Mutating a helical minibinder against a Vibrio cholerae NTF2 family protein

A surface that mixes hydrophobic side chains, carboxylates and exposed backbone poses an awkward problem: a binder has to cover the greasy parts without stripping water from polar groups and leaving them unpaired. This site, on a nuclear transport factor 2 family protein from Vibrio cholerae, had all three, spread over a helix and the neighboring strands and loops.

Target sequence: MYDNLLYQKTKKYVEYFDRKDLDAIKSLLSESFKLIDPSVELVGKDKVLSYINEIFESVDKFGFKAVNVFVFHRVSVIEFKLTLGDTEIVGADIIDWDHQNKMKEMRAYLYQTAVYE

Starting binder, 67 residues with two helices: SRLARLRRQIRELERIFQNFLRRADRKAEEMGGDTGEGREERDWLSSLATSFFLAMLRYVLANYLAQ

Predicted starting complex, target first:
């Protein structure tokens, strides 16, 4: 039950982020949401939303697509492709969900892709 | 060419960075400009813009050098 619900919410997060829907993203976050990525470590829903909004509003050509989504217990993993103009960025988001089914923490990692095959 | 693509990517990241900084300046003005809250907001958002730009630049350069 929770795996299916959190899987659907994870897919919704991908959709919301892709279309820059800040209010929809806000509905998924806990008040103490923590974001850790290569750029920042931010604690608090409002600070994270401010950061995300500035990226949304500063980028003309933006996209966010999931290559894979996995959910195990209360953890989601998104293998993603992020588009910032002519730059494609590949990585993974790890999401911890709280018991109110809100995102408690996200850890983002980026990968090199060109040499490894 | 690979170098031409890299130059386009860097130029675009610079454009994003400048947009972020312009928005930080506008938001600071809305919150009092060079006084208290406005200055704190500008410093915070400028720091975020810089961290974002450096992280993305590092990513792009690492991929270029790995090829």
């Amino acid at each position: 039950m929770y795996d299916n619900l959190l899987y659907q919410k994870t897919k919704k997060y991908v959709e919301y982020f892709d279309r820059k829907d800040l209010d929809a993203i806000k509905s998924l976050l806990s008040e103490s949401f923590k974001l850790i990525d290569p750029s920042v470590e931010l604690v608090g829903k409002d600070k994270v939303l401010s950061y995300i909004n500035e990226i949304f509003e500063s980028v003309d050509k933006f996209g966010f697509k999931a290559v894979n989504v996995f959910v195990f217990h209360r953890v989601s993993v998104i293998e993603f492709k992020l588009t910032l103009g002519d730059t494609e960025i590949v990585g993974a988001d790890i999401i911890d969900w709280d018991h109110q089914n809100k995102m408690k923490e996200m850890r983002a990692y980026l990968y090199q892709t060109a040499v490894y095959e | 060419s690979r170098l031409a693509r890299l130059r386009r990517q860097i130029r675009e990241l610079e454009r994003i960075f400048q947009n972020f900084l312009r928005r930080a300046d506008r938001k600071a003005e809305e919150m009092g400009g060079d006084t208290g809250e406005g200055r704190e907001e500008r410093d915070w958002l400028s720091s975020l813009a810089t961290s974002f730009f450096l992280a993305m630049l590092r990513y792009v350069l690492a991929n270029y050098l790995a090829q």

All structures and binding effects here were computed rather than measured, so they may not hold in an experiment. Each mutant was compared with the parent, meaning the best design up to that point. Residues belong to the binder unless labeled as the target's.

1. S51G removed a helix 2 side chain that rested against target S39. Predicted binding was greatly reduced, and the starting design remained the parent. No reliable bound pose emerged. Glycine probably cost helix stability as well as the small contact.

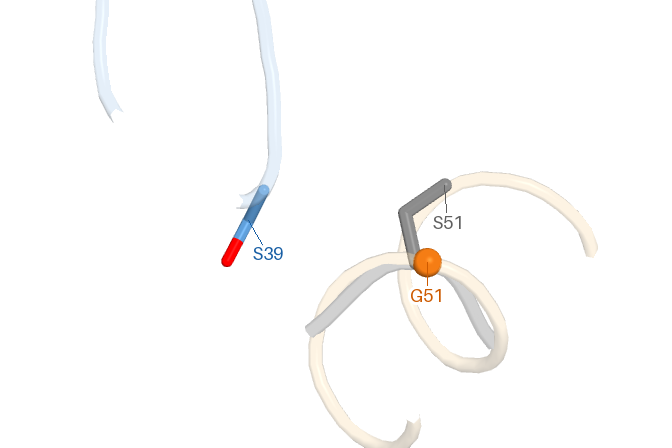
S51G overlaid on the parent's pose beside target S39, with the old side chain gray, the new one orange and target residues blue. Each close-up shows one of several predicted models, with close polar atoms joined by dashes; the text follows the consensus of the predictions, so the two can differ.

2. E12K came with L45A. E12, in helix 1, touched target G85 and hydrogen-bonded to the backbone of target D86, close to that residue's like charge, while L45 in helix 2 grazed target E54. The calculation strongly disfavored the pair and could not place the binder with confidence. Any relief of charge repulsion was apparently outweighed, though either mutation could have been responsible.

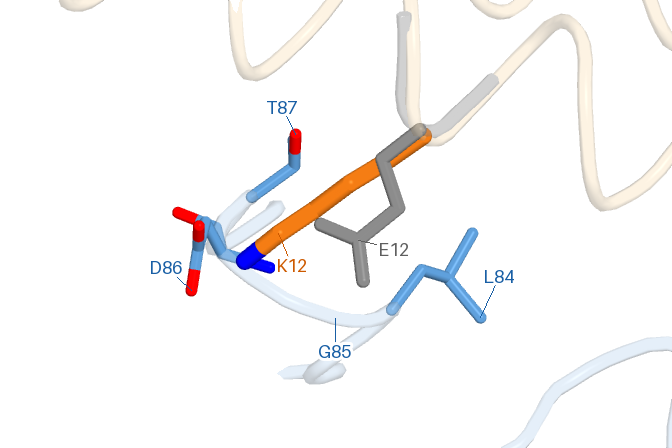
E12K overlaid on the parent's pose near target L84, G85, D86 and T87.

3. Y59N replaced a helix 2 tyrosine that lay against target I89 and L110 and hydrogen-bonded to the backbone of target V90 and Y111. This mutant was predicted to bind far worse. Its pose was uncertain, but asparagine was probably too short and polar both to cover the hydrophobic patch and to reach the strand backbone.

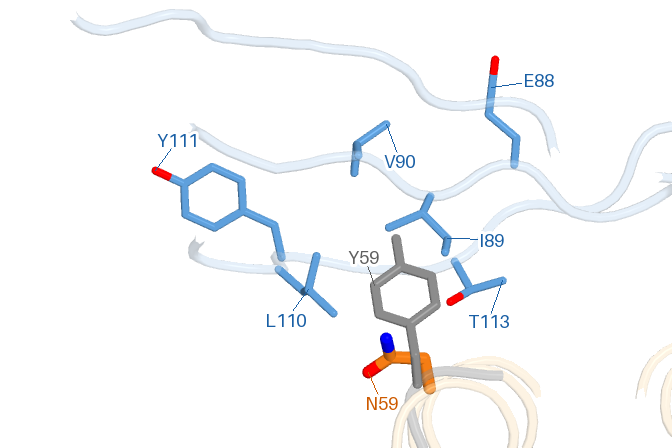
Y59N with target I89, V90, L110 and Y111 among the surrounding residues.

4. R7E and F17R changed two helix 1 residues that had no consistent contact with the target. Predicted binding was improved, and this mutant became the parent. Neither new residue engaged the target, and L48 lost its contact with target L42, so the contacts did not explain the gain.

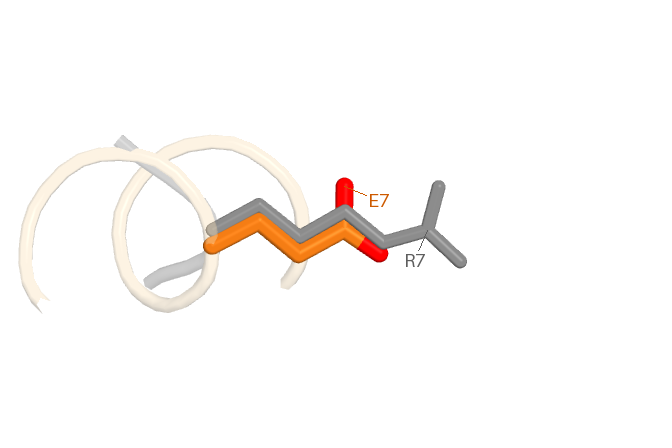
R7E, with no target residue close enough to be drawn.

5. L45R and R58Y were both in helix 2, where L45 brushed target E54 and R58 had no regular partner on the target. Predicted binding was weaker, so the parent stayed. R45 did form a salt bridge with target E54, and L48 regained target L42, but A62 lost its packing against target Q112. An exposed salt bridge may barely repay the cost of shedding water, although the tyrosine could also have caused the decline.

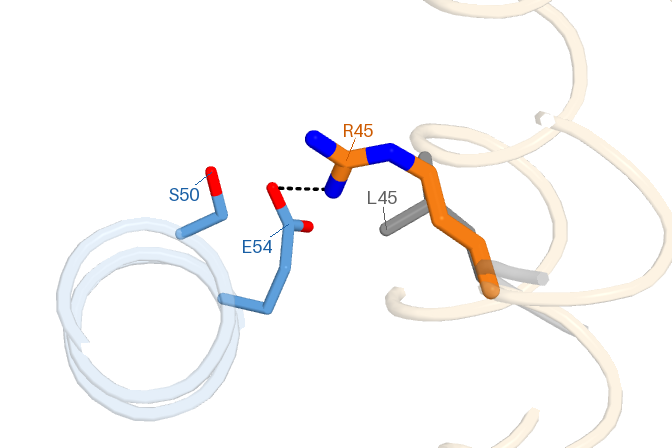
L45R beside target S50 and E54.

6. Q9L and L45H altered two glancing contacts, Q9 in helix 1 with target D86 and T87, and L45 with target E54. The combination was predicted to be very harmful, and it gave no dependable pose. Alanine, arginine and histidine at position 45 had now all appeared in disfavored mutants, which suggested a preference for leucine, but none had been tested alone.

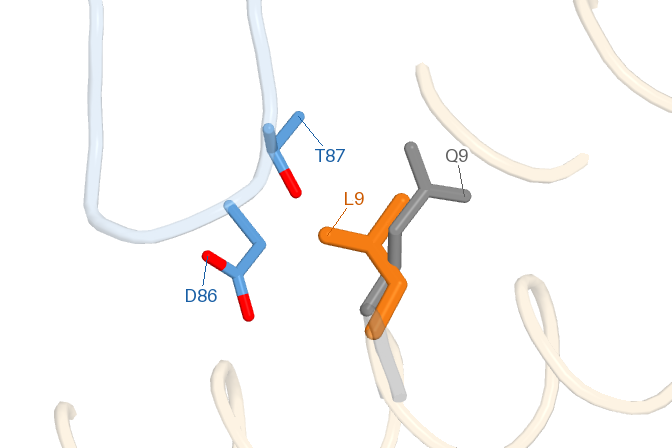
Q9L overlaid on the parent's pose next to target D86 and T87.

7. E12S was paired with E30A, also in helix 1. In this parent E12 leaned on target G85, and E30 made no lasting target contact. The calculation favored the mutant, and both mutations were carried forward. S12 sat against target D86 and hydrogen-bonded to its backbone, R15 gained a salt bridge to the same aspartate, and I16 reached target L84. A small neutral side chain plausibly suited this acidic loop better than glutamate, though E30A may have contributed.

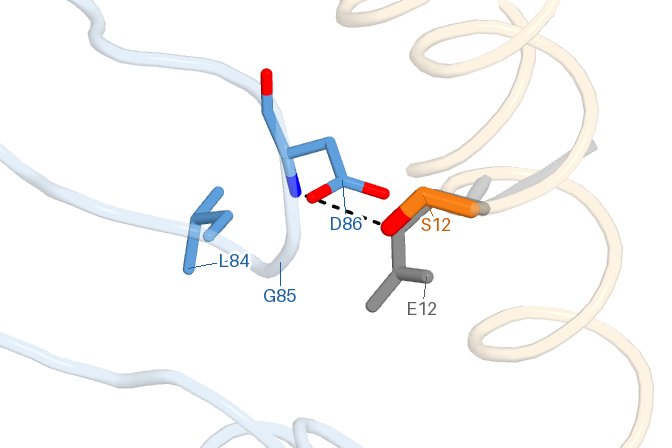
E12S beside target L84, G85 and D86.

8. S12T and L13V changed the serine bonded to the backbone of target D86 and the adjacent leucine, which lightly touched target T87. Predicted binding was much weaker, with no trustworthy pose. Both new residues branch at the beta carbon, so they may have destabilized the helix or crowded the target loop.

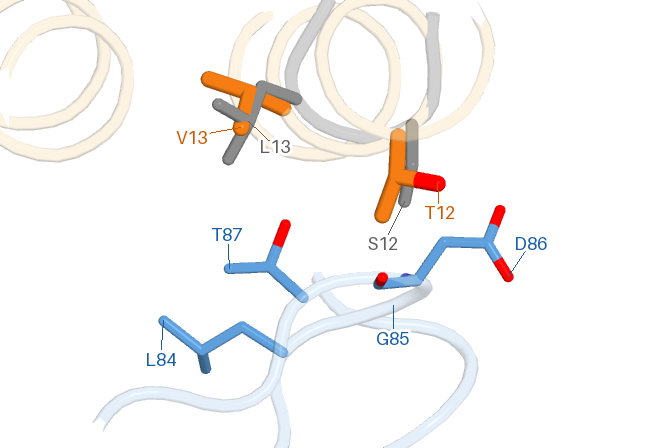
S12T and L13V overlaid on the parent's pose along target L84 to T87.

9. R23V replaced a helix 1 arginine that formed a salt bridge with target E54 and lay along target E57. The calculation heavily disfavored it. Valine still touched both glutamates, but the salt bridge was gone, and I16 lost contact with target S58. The likely problem was covering acidic groups without offering a compensating charge.

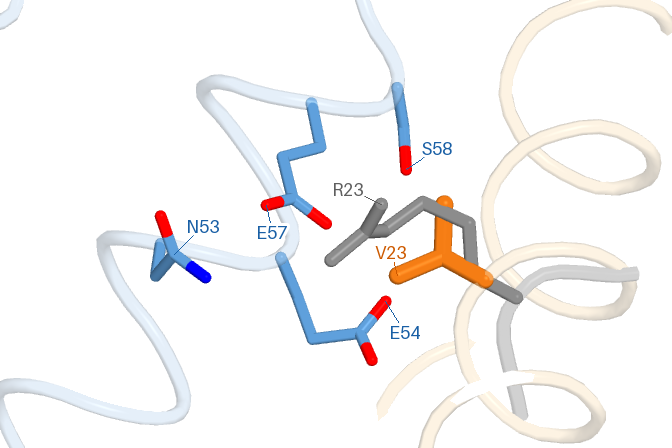
R23V facing target N53, E54, E57 and S58.

10. I16Y and L48I changed one residue in each helix. I16 nestled among target S58, V59 and L84, and L48 rested on target Y51. The mutant was predicted to bind much worse, and its placement was unreliable. Tyrosine may have been too large for the space, or isoleucine may have fitted poorly against the target's ring.

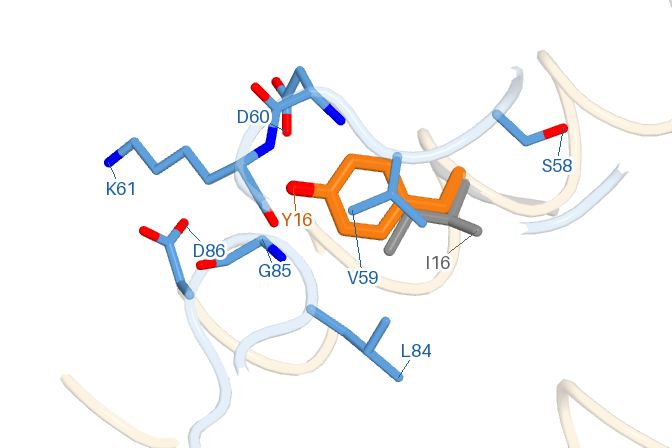
I16Y overlaid on the parent's pose, with target S58, V59 and L84 among its neighbors.

11. F20M exchanged a helix 1 phenylalanine that contacted target E54 and S58 and made a backbone hydrogen bond to the latter. Predicted binding was stronger, making this the new parent. M20 packed against target I55 and S58 without that hydrogen bond, and R15 lost a salt bridge to target D60. The flexible methionine probably gained by finding a hydrophobic partner, whereas the ring had lain against a glutamate.

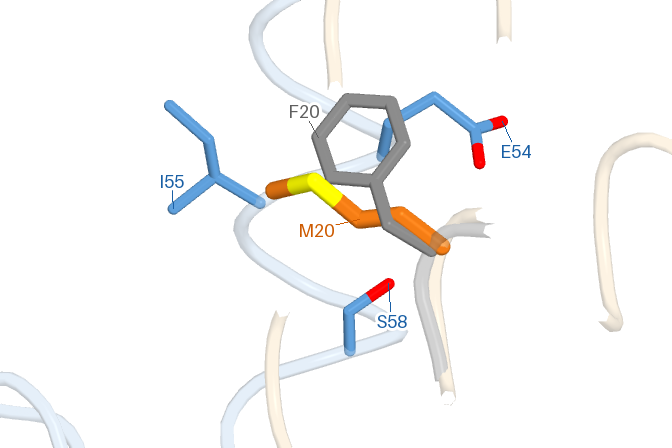
F20M beside target E54, I55 and S58.

12. Y59D replaced the tyrosine that spanned target I89 and L110 and bonded to the nearby strand backbone. Predicted binding was sharply reduced. Aspartate kept only the contact with target I89. M20 also lost target S58 and V60 lost target T87, although R15 recovered its bridge to target D60. Together with Y59N, this suggested that a short polar residue could not substitute for the ring and its hydroxyl.

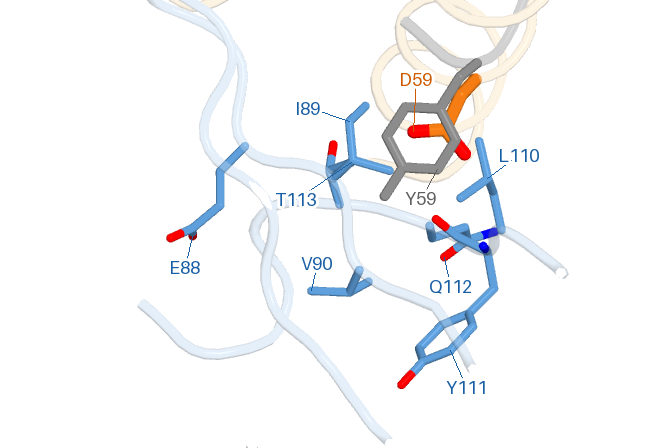
Y59D with nearby target residues including I89, V90, L110 and Y111.

13. M56L changed a helix 2 methionine lying against target L84 and I89. Predicted binding was essentially unchanged, and the parent kept methionine. Leucine touched the same residues, so hydrophobic bulk seemed to matter more here than exact shape.

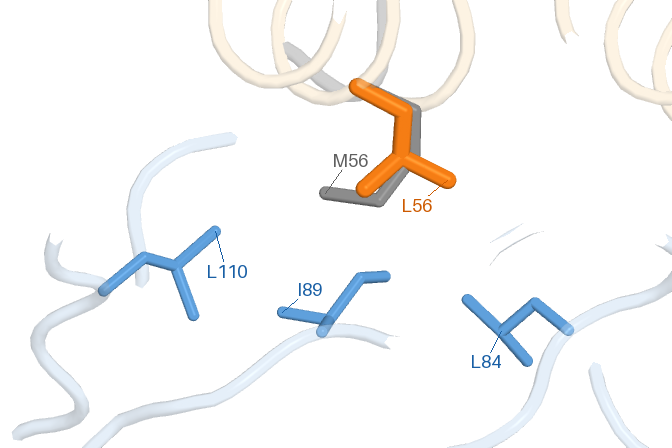
M56L near target L84, I89 and L110.

14. S51N and A62L altered helix 2 residues that only skimmed target S39 and Q112, respectively. The pair was predicted to be harmless but offered no clear gain and was not kept. N51 packed more fully against target S39, while L62 still hardly reached target Q112. Both positions appeared to have room for larger side chains.

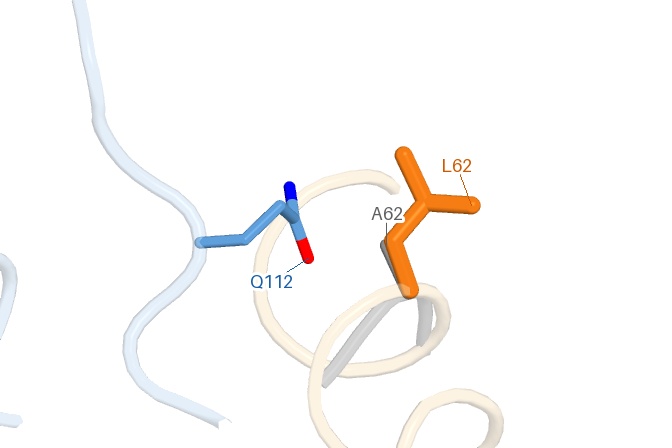
A62L beside target Q112.

15. Q9Y came with S12K. Q9 grazed target D86 and T87, and S12 sat against target D86, bonded to its backbone. The calculation strongly disfavored this mutant and found no convincing pose. Lysine at position 12 had again accompanied a large loss, perhaps because it fitted the loop poorly despite its complementary charge, but a second mutation was present each time.

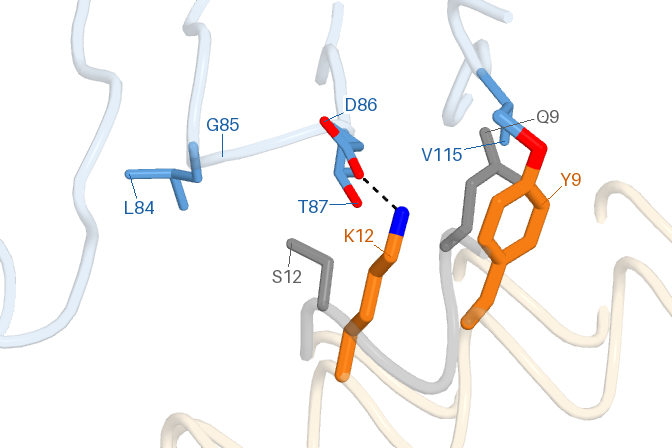
S12K and Q9Y with target L84 to T87 and V115.

16. S51Q and Q67N changed residues in faint contact with the target, S51 with target S39 and the terminal Q67 with target V115. Predicted binding stayed about the same, and the parent was retained. Q51 still only brushed target S39, while N67 hydrogen-bonded to the backbone of target V115. A bond at a presumably mobile chain end may have been worth little.

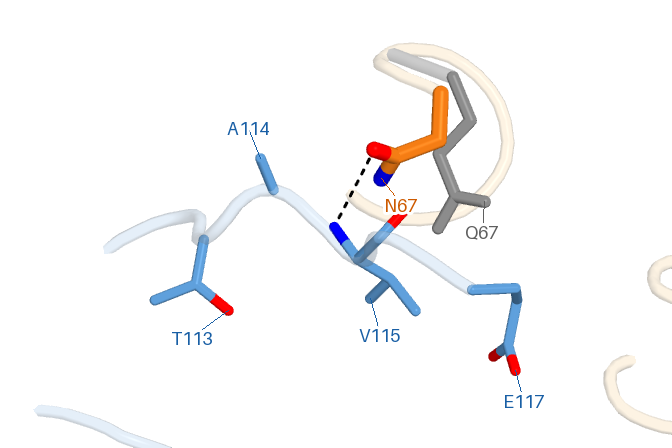
Q67N near target T113, A114, V115 and E117.

The best design was mutant 11, which carried R7E, E12S, F17R, F20M and E30A. It was predicted to bind far better than the starting design, with a confidently modeled interface.

Final sequence: SRLARLERQIRSLERIRQNMLRRADRKAEAMGGDTGEGREERDWLSSLATSFFLAMLRYVLANYLAQ

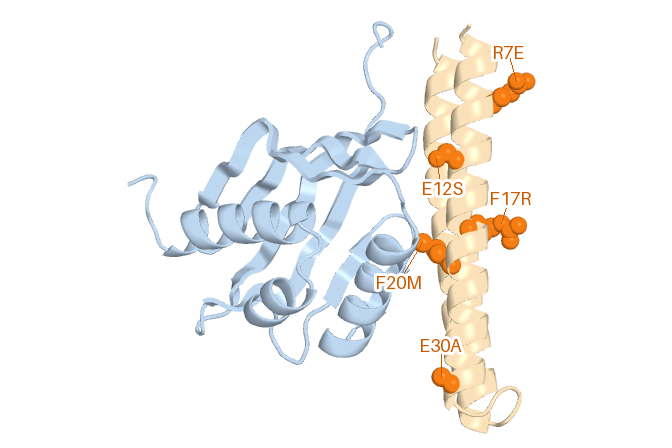
The final complex, with the target pale blue, the binder pale orange and side chains that differ from the start shown as orange spheres.

Overall, the predictions favored a hydrophobic center with polar partners along its acidic edge. Binder I16, M20, L48, F52 and M56 covered target Y51, I55, V59, L84 and I89, flanked by binder W44, A55 and V60. Methionine was preferred to phenylalanine at position 20, and either methionine or leucine served at 56. Single mutations gave the clearest support for tyrosine at 59, combining packing with backbone hydrogen bonds, and for a positive side chain at 23, facing target E54. At the loop around target D86, the favored arrangement was a small serine at 12 with R15 supplying the charge. Position 51 accepted serine, asparagine or glutamine.

The predictions argued against glycine at 51, short polar residues at 59 and valine at 23. Less certainly, because these came in pairs, they disfavored lysine at 12, beta-branched residues at 12, 13 and 48, tyrosine at 16, and replacing Q9 or L45. An added salt bridge or hydrogen bond at the rim did not reliably improve predicted binding.